# Shaping a minibinder for a polyhydroxyalkanoic acid system protein

A methionine on one of the target's helices lies at the middle of this site, among prolines and other nonpolar residues, with lysines and an arginine farther along. The target is a polyhydroxyalkanoic acid system protein from Acidobacteriota, possibly one domain of it, and the binder is a helical miniprotein of 92 residues.

Target sequence: MRGATGTGPVVGLRRMSTLTIEVPTIKGMDDLRETLDAALHEEFPGGMLKWRWEGDVIELWGPGAKGRILREEGQLVGRADLGPPASLMRPVIEKKMTRVLQKVAV

Starting binder: NKKKEKLKKKFKKKYNKFEKDFKKLVKNKDKLSVEEVKAAEKEFTDRKKELMKLLEEIDDPEDEELQAALFHLFLLKDFFEILIEEAKKNEQ

Here is the predicted structure of the unmutated complex.
């Protein structure tokens, strides 16, 4: 019976790390658009991270990273899935993105 | 093209070792003193300079593996700033 725990973890699971950041704000995305673009350029210069506005949502991507920034019920939310190399740098990505969201939420 | 592929092979070999050593650093980071983190920062920064020089010589912005490595290398300074702050906190 030992070692026969069945399927256990999913075979072929990629090593992804989920990141969620929530920052309170009363501002709507219309009020945040220009400052969000500026803050993202400041923290991620040189084209290392790319983003595109799709209505009131920002889709973001980079090497090993995909995410979005949107507004939900009184807060600004960043969500991302991180694989290598981004997952190795999770603390940096989290700190930088938190700074972006906090700066524009004020 | 043959020169570019030779440079890519050299880069991949050096980067693979860099990444392996970096993963080991990350696994052990909570056990490091401030001085040990600063020594690691110097080592990895010196290795980053060599890798960046190779990336510039290769000059292939469409190569996804090289772009992923570049991303890692560009964030290195910020990573060590965080690690130093954490090490200082652990020593108080």
């Amino acid at each position: 019976m030992r070692g026969a725990t069945g399927t256990g973890p999913v075979v072929g699971l990629r090593r992804m790390s989920t990141l969620t950041i929530e920052v309170p704000t009363i501002k709507g995305m219309d009020d945040l658009r220009e400052t969000l673009d500026a803050a993202l350029h400041e923290e991620f210069p040189g084209g290392m991270l790319k983003w595109r506005w799709e209505g009131d949502v920002i889709e973001l991507w980079g090497p090993g990273a995909k995410g979005r920034i949107l507004r939900e019920e009184g807060q600004l939310v960043g969500r991302a899935d991180l694989g290598p190399p981004a997952s190795l740098m999770r603390p940096v990505i989290e700190k930088k993105m938190t700074r972006v969201l906090q700066k524009v939420a004020v | 093209n043959k020169k570019k592929e030779k440079l890519k092979k050299k880069f991949k070999k050096k980067y693979n070792k860099f990444e392996k050593d970096f993963k080991k650093l990350v696994k052990n980071k909570d056990k490091l003193s401030v001085e040990e983190v600063k020594a690691a920062e110097k080592e990895f920064t010196d290795r980053k300079k060599e890798l960046m020089k190779l990336l510039e010589e290769i000059d292939d912005p469409e190569d996804e593996e090289l772009q992923a490595a570049l991303f890692h290398l560009f964030l290195l300074k910020d990573f060590f700033e965080i690690l130093i702050e954490e090490a200082k906190k652990n020593e108080q």

All structures and binding outcomes here come from prediction, and none is measured. Each round alters the parent sequence, meaning the best design up to that point. Changes always refer to the binder, which meets the target mainly through helix 3, with help from helix 1.

## Helix 2 and the nonpolar patch

L55, in binder helix 2, has no steady contact with the target. Does L55I strengthen binding?

No, predicted binding stays about the same, and the parent sequence is kept. Isoleucine makes no steady contact either, as expected of a conservative swap away from the interface.

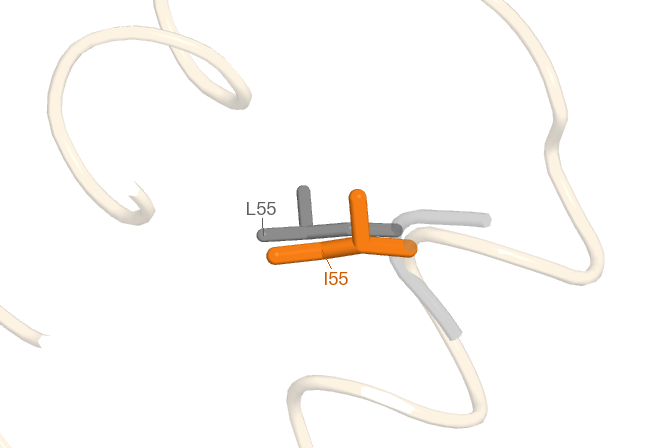
L55I has no target residue close enough to draw; close-ups show old side chains in gray, new ones in orange and target residues in blue. In every panel, a dashed line is a polar contact in that particular model; a bond that most other predictions lack is treated as absent in the text.

In helix 3, L75 lies against target M89, V92 and K96, while E85 forms a salt bridge with target K95. Is binding impaired by L75F+E85I?

Yes, it is predicted to be impaired, so the pair is dropped. F75 reaches target F44 but leaves M89, and I85 gives up the salt bridge. Either an ill-fitting ring or the lost charge pair could be responsible.

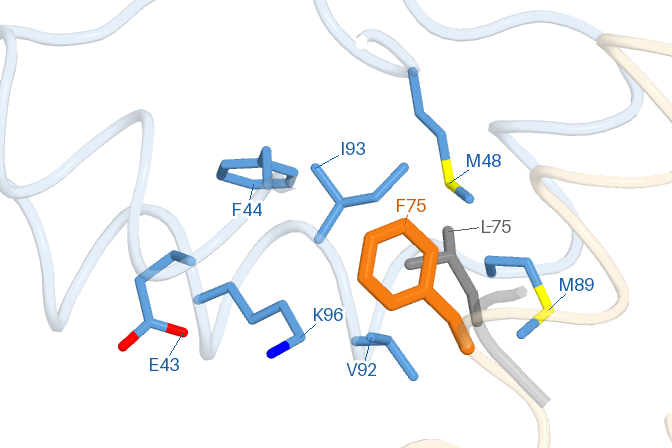
L75F is shown with target F44, M89, V92, I93 and K96.

Binder K23 touches target L88, Q67 grazes P63, A68 meets P85, and F71 nestles among target M48, P63, A86 and I93. Is K23L+Q67Y+A68G+F71V at least as good as the parent sequence?

No, its predicted binding falls far short, and it is discarded. The model cannot place this binder reliably, so its contacts are unknown. Valine removes much of the bulk at 71 and glycine may loosen the helix, but no single change can be blamed.

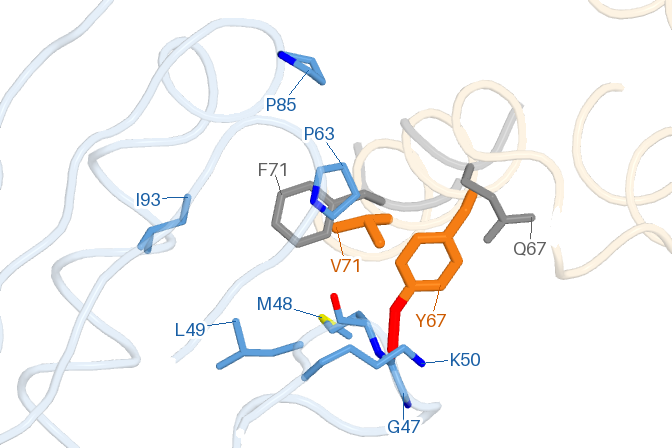
F71V and Q67Y are shown near target M48, P63, P85 and I93.

## Around target M89 and V92

Binder H72 rests on target P85 and M89. How does H72L rate as a modification?

It is most likely beneficial, by prediction, and enters the parent sequence. Leucine touches the same residues, so it may simply fit this surface better than the rigid histidine ring.

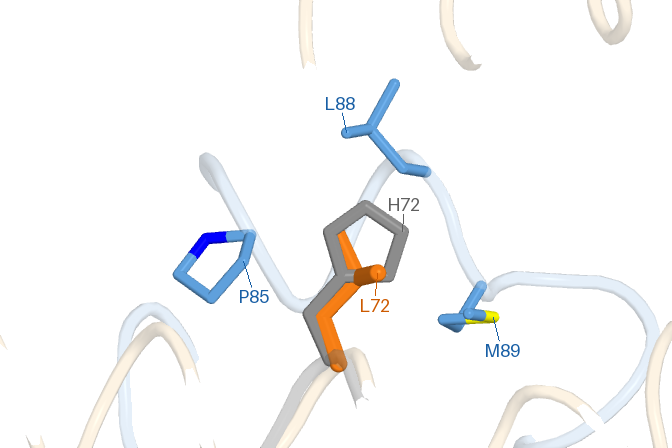
H72L is shown with target P85, L88 and M89.

Binder F79 covers target M89 and V92. Is it true that the F79Y variant and the parent sequence bind about equally?

No, the variant is predicted to bind better and is carried forward. Y79 keeps those contacts and adds target P91, although binder F22 slips off M89. Aromatic rings sit well against proline, which may explain the gain.

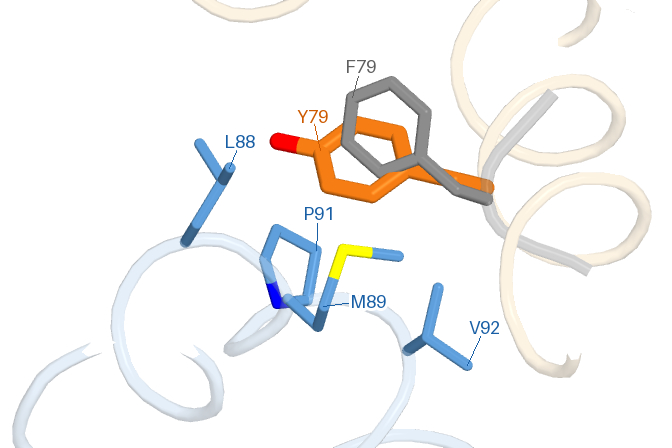
F79Y is shown with target L88, M89, P91 and V92.

Binder L75 still touches target M89, V92 and K96, and binder D78 touches V92 while pairing with the charge of K96. What would happen if L75M+D78E were introduced?

Modelled binding would improve, and both changes are kept. M75 trades target K96 for F44 and I93, while E78 forms salt bridges with both K96 and R99. Binder F74 now meets K96, and F22 shifts from target L88 to M89. The reach of these longer, flexible side chains probably helps, though their shares cannot be separated.

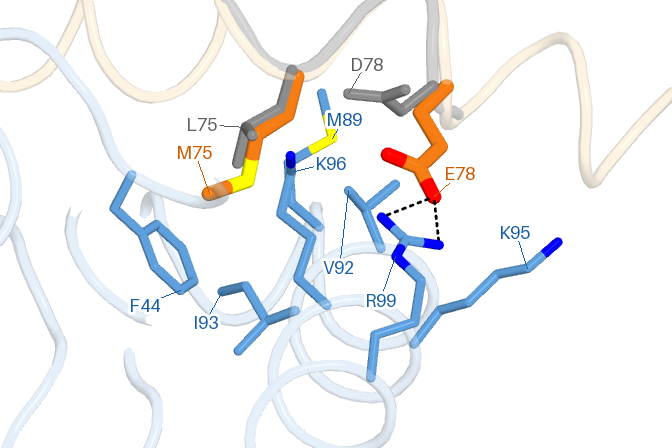
L75M and D78E are shown with target F44, M89, V92, I93, K96 and R99.

Binder M75 now lies among target F44, M89, V92 and I93. Does M75Q strengthen binding?

No, predicted binding gets weaker, so methionine stays. Q75 loses target F44 and I93 and hydrogen-bonds to K96, which parts from binder F74 and loses its salt bridge to E78. Glutamine is similar in length, but its polar amide seems poorly suited to this greasy hollow.

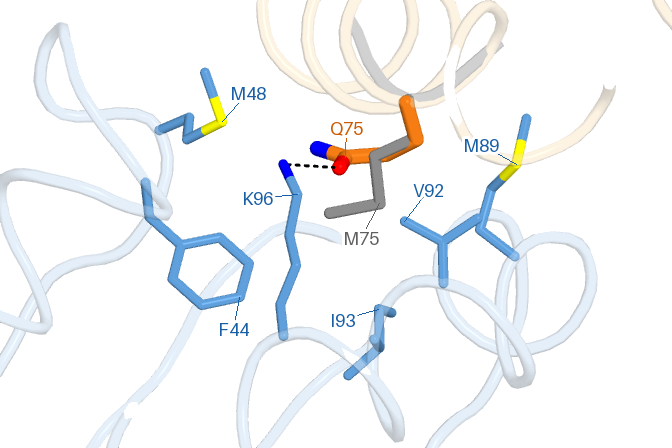
M75Q is shown with target F44, M89, V92, I93 and K96.

## Toward target M48 and P85

Binder F71 contacts target M48, P63, A86 and I93, and binder L72 leans on M89. Is binding impaired by F71L+L72V?

No, it is predicted to be preserved, though without a gain the parent sequence stands. L71 touches only target P63 and M89, and V72 stays on M89. Binder F22 picks up target L88 and M75 picks up K96, perhaps compensating. At least in this pairing, position 71 need not be aromatic.

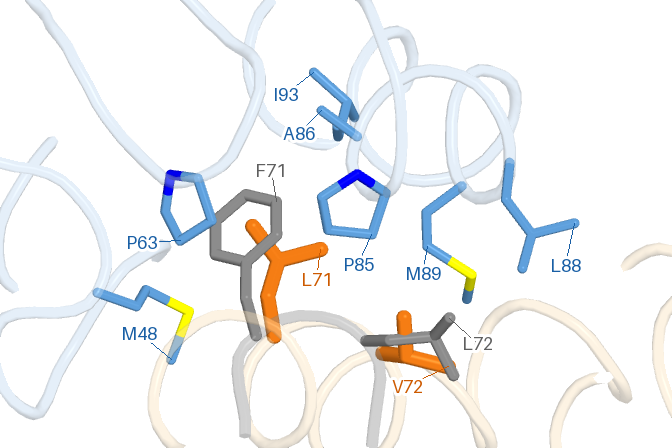
F71L and L72V are shown with target M48, P63, A86, M89 and I93.

Binder K23 touches target L88 and L72 touches M89, while binder V37 and L70 have no steady partners. Does K23E+V37A+L70N+L72Q at least match the parent sequence?

Yes, it surpasses it in predicted binding, and the whole set is adopted. E23 stays on target L88, A37 remains away from the interface, N70 brushes M48, and Q72 meets P85 and M89. Binder F22 also gains target L88, and F71 gains F44. No change can claim the credit alone, but position 72 evidently tolerates a polar side chain.

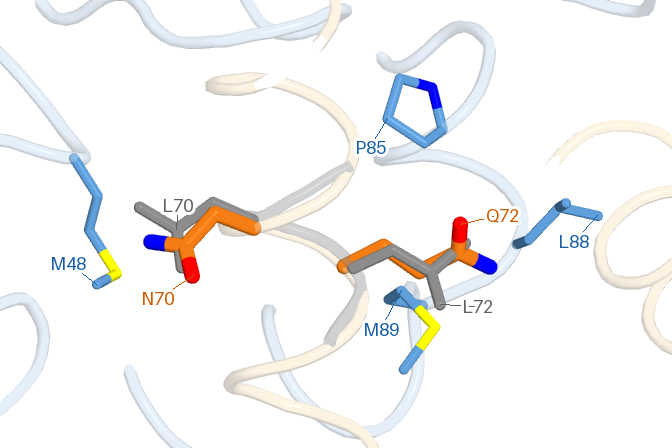
L72Q and L70N are shown with target M48, P85, L88 and M89.

Binder N70 only brushes target M48. How would you rate N70D?

The prediction is most likely neutral, and N70 remains. D70 has no steady contact, and binder F71 loses target A86 and I93 at no evident cost. Position 70 appears peripheral enough to accept a charge.

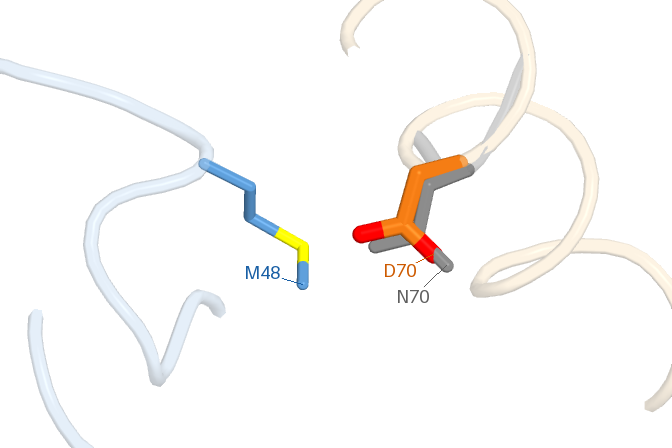
N70D is shown beside target M48.

## Along the target helix, from R99 to L88

Binder E78 touches target V92 and forms salt bridges with K96 and R99. True or false: does the E78Y variant bind about as well as the parent sequence?

False; it is predicted to bind far worse and is rejected. Y78 lies against target V92 and K96 but cannot form salt bridges, and neighbouring contacts rearrange, with binder M75 losing target I93. The missing negative charge is the likeliest cause, though the ring's bulk may contribute.

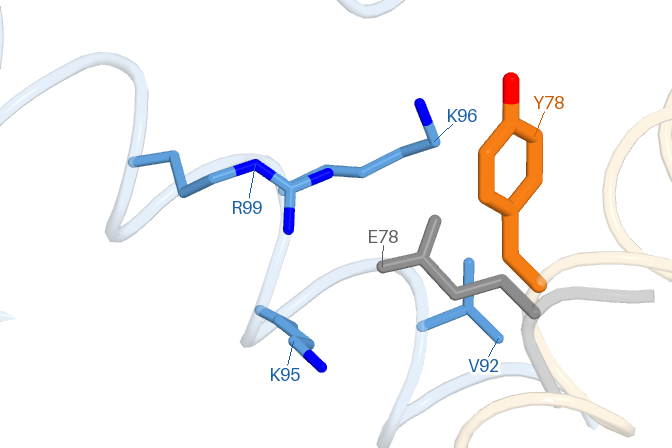
E78Y is shown with target V92, K95, K96 and R99.

Binder V26 just reaches target L88, and binder L76 just reaches M89. Suppose V26I+L76F were introduced: what would follow?

Modelled binding would probably weaken, so neither is retained. I26 still only skims target L88, F76 settles against M89, and binder Q72 gains a hydrogen bond to the backbone of target P85. These added contacts do not explain the decline.

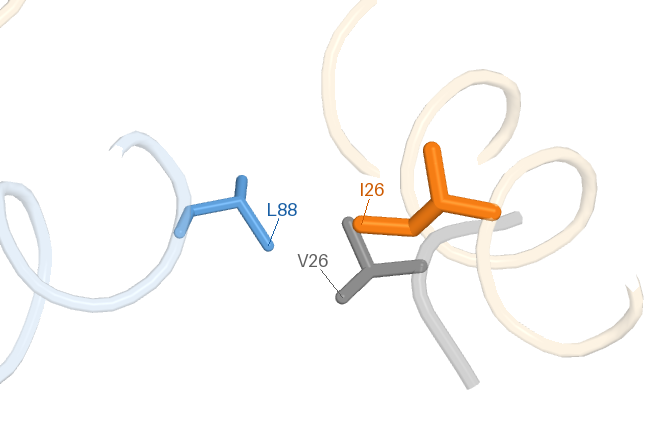
V26I is shown beside target L88.

## The hollows near target I93, and the rim

Binder A68 touches target P63 and P85, and binder M75 touches M89, V92 and I93. Does A68M+M75Y strengthen binding?

No, predicted binding gets much weaker, and the parent sequence is unchanged. M68 keeps the same partners, but Y75 leaves target M89 and I93, touching V92 and K96. Binder F71 loses target F44, and F74 loses K96. As with phenylalanine earlier, a ring at 75 may fit badly, but both rings came with another change.

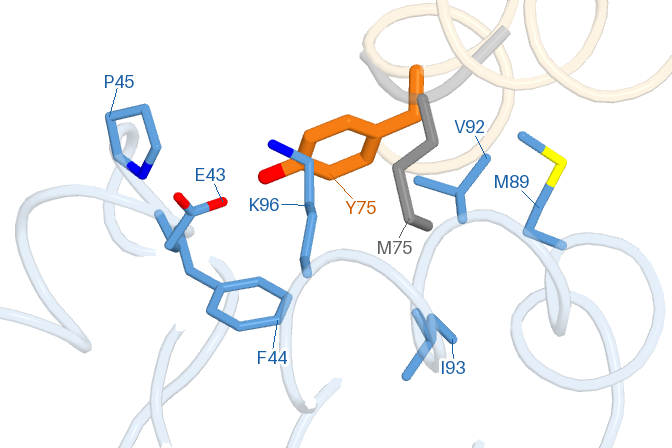
M75Y is shown with target F44, M89, V92, I93 and K96.

Binder F71 sits among target F44, M48, P63, A86 and I93. Is binding impaired by F71Y?

Yes, severely so in the prediction, and phenylalanine stays. Y71 loses target A86 and I93, and binder F74 loses K96. Position 71 shed A86 and I93 harmlessly in earlier rounds, so the likelier problem is fitting a hydroxyl into a nonpolar pocket.

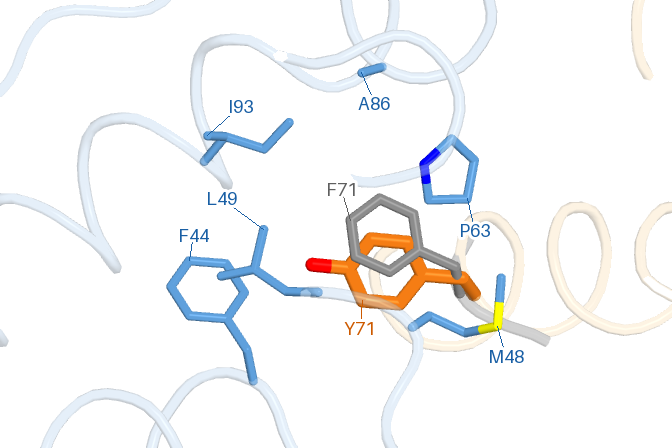
F71Y is shown with target F44, M48, P63, A86 and I93.

K27, in binder helix 1, rests against target L13. Is the K27E variant at least as good as the parent sequence?

Yes, it matches it in predicted binding, but offers no gain and is not adopted. E27 has no steady partner, suggesting that this contact with a target loop matters little.

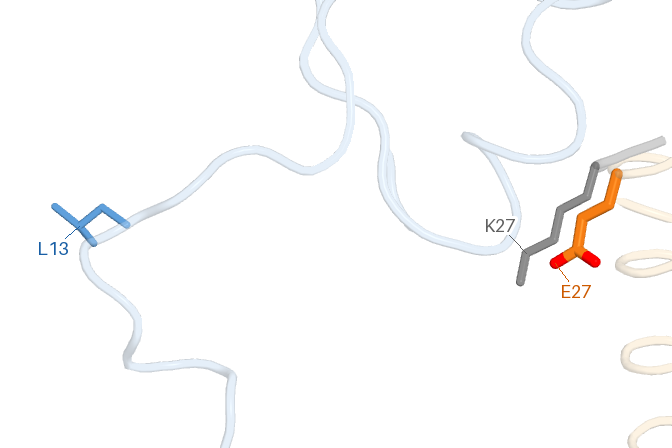
K27E is shown beside target L13.

Binder M75 spans target M89, V92 and I93. How does M75V rate?

It is predicted to be very harmful and is set aside. V75 keeps target M89 and V92 but misses I93, while binder F71 loses target F44 and F74 loses K96. Valine is nonpolar but probably too short, and its branched shape is also less favorable in a helix.

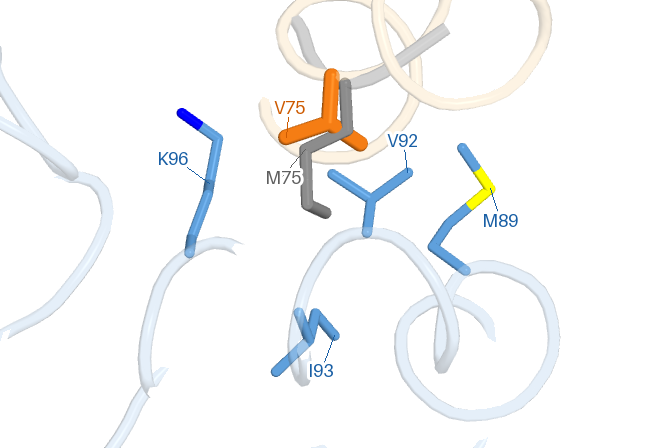
M75V is shown with target M89, V92, I93 and K96.

## What the target wants

The best design carries K23E+V37A+L70N+H72Q+L75M+D78E+F79Y. It is predicted to bind far better than the start, with a confidently modelled interface.

Final binder: NKKKEKLKKKFKKKYNKFEKDFEKLVKNKDKLSVEEAKAAEKEFTDRKKELMKLLEEIDDPEDEELQAANFQLFMLKEYFEILIEEAKKNEQ

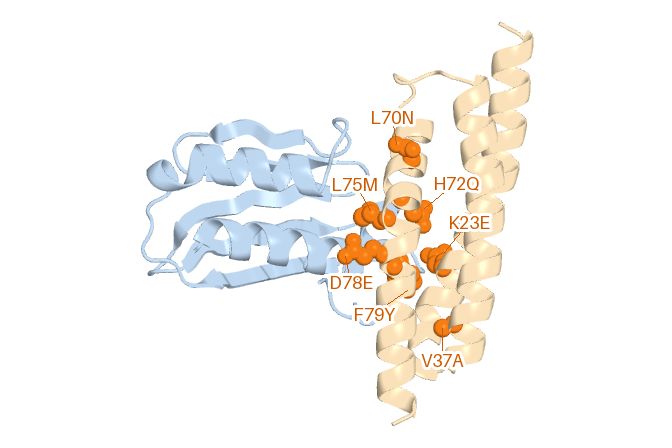
The final complex shows the target in pale blue and the binder in pale orange, with side chains that differ from the start as orange spheres.

The predictions favor an interface carried by binder positions 71, 75, 78 and 79. Position 71 suits a sizeable, wholly nonpolar side chain near target M48 and P63, such as phenylalanine or possibly leucine. Position 75 suits a long, flexible, nonpolar one, with methionine reaching target M89, V92 and I93. Position 78 calls for an acid, with glutamate pairing with target K96 and R99, and position 79 favors tyrosine against target P91. Leucine or glutamine serves at 72, while binder F22, F74 and I82 supply nonpolar contacts that are never varied here.

The predictions argue against tyrosine at 71 or 78, against short or polar side chains at 75, and, less certainly, against rings at 75 or added bulk at 26 and 76 together.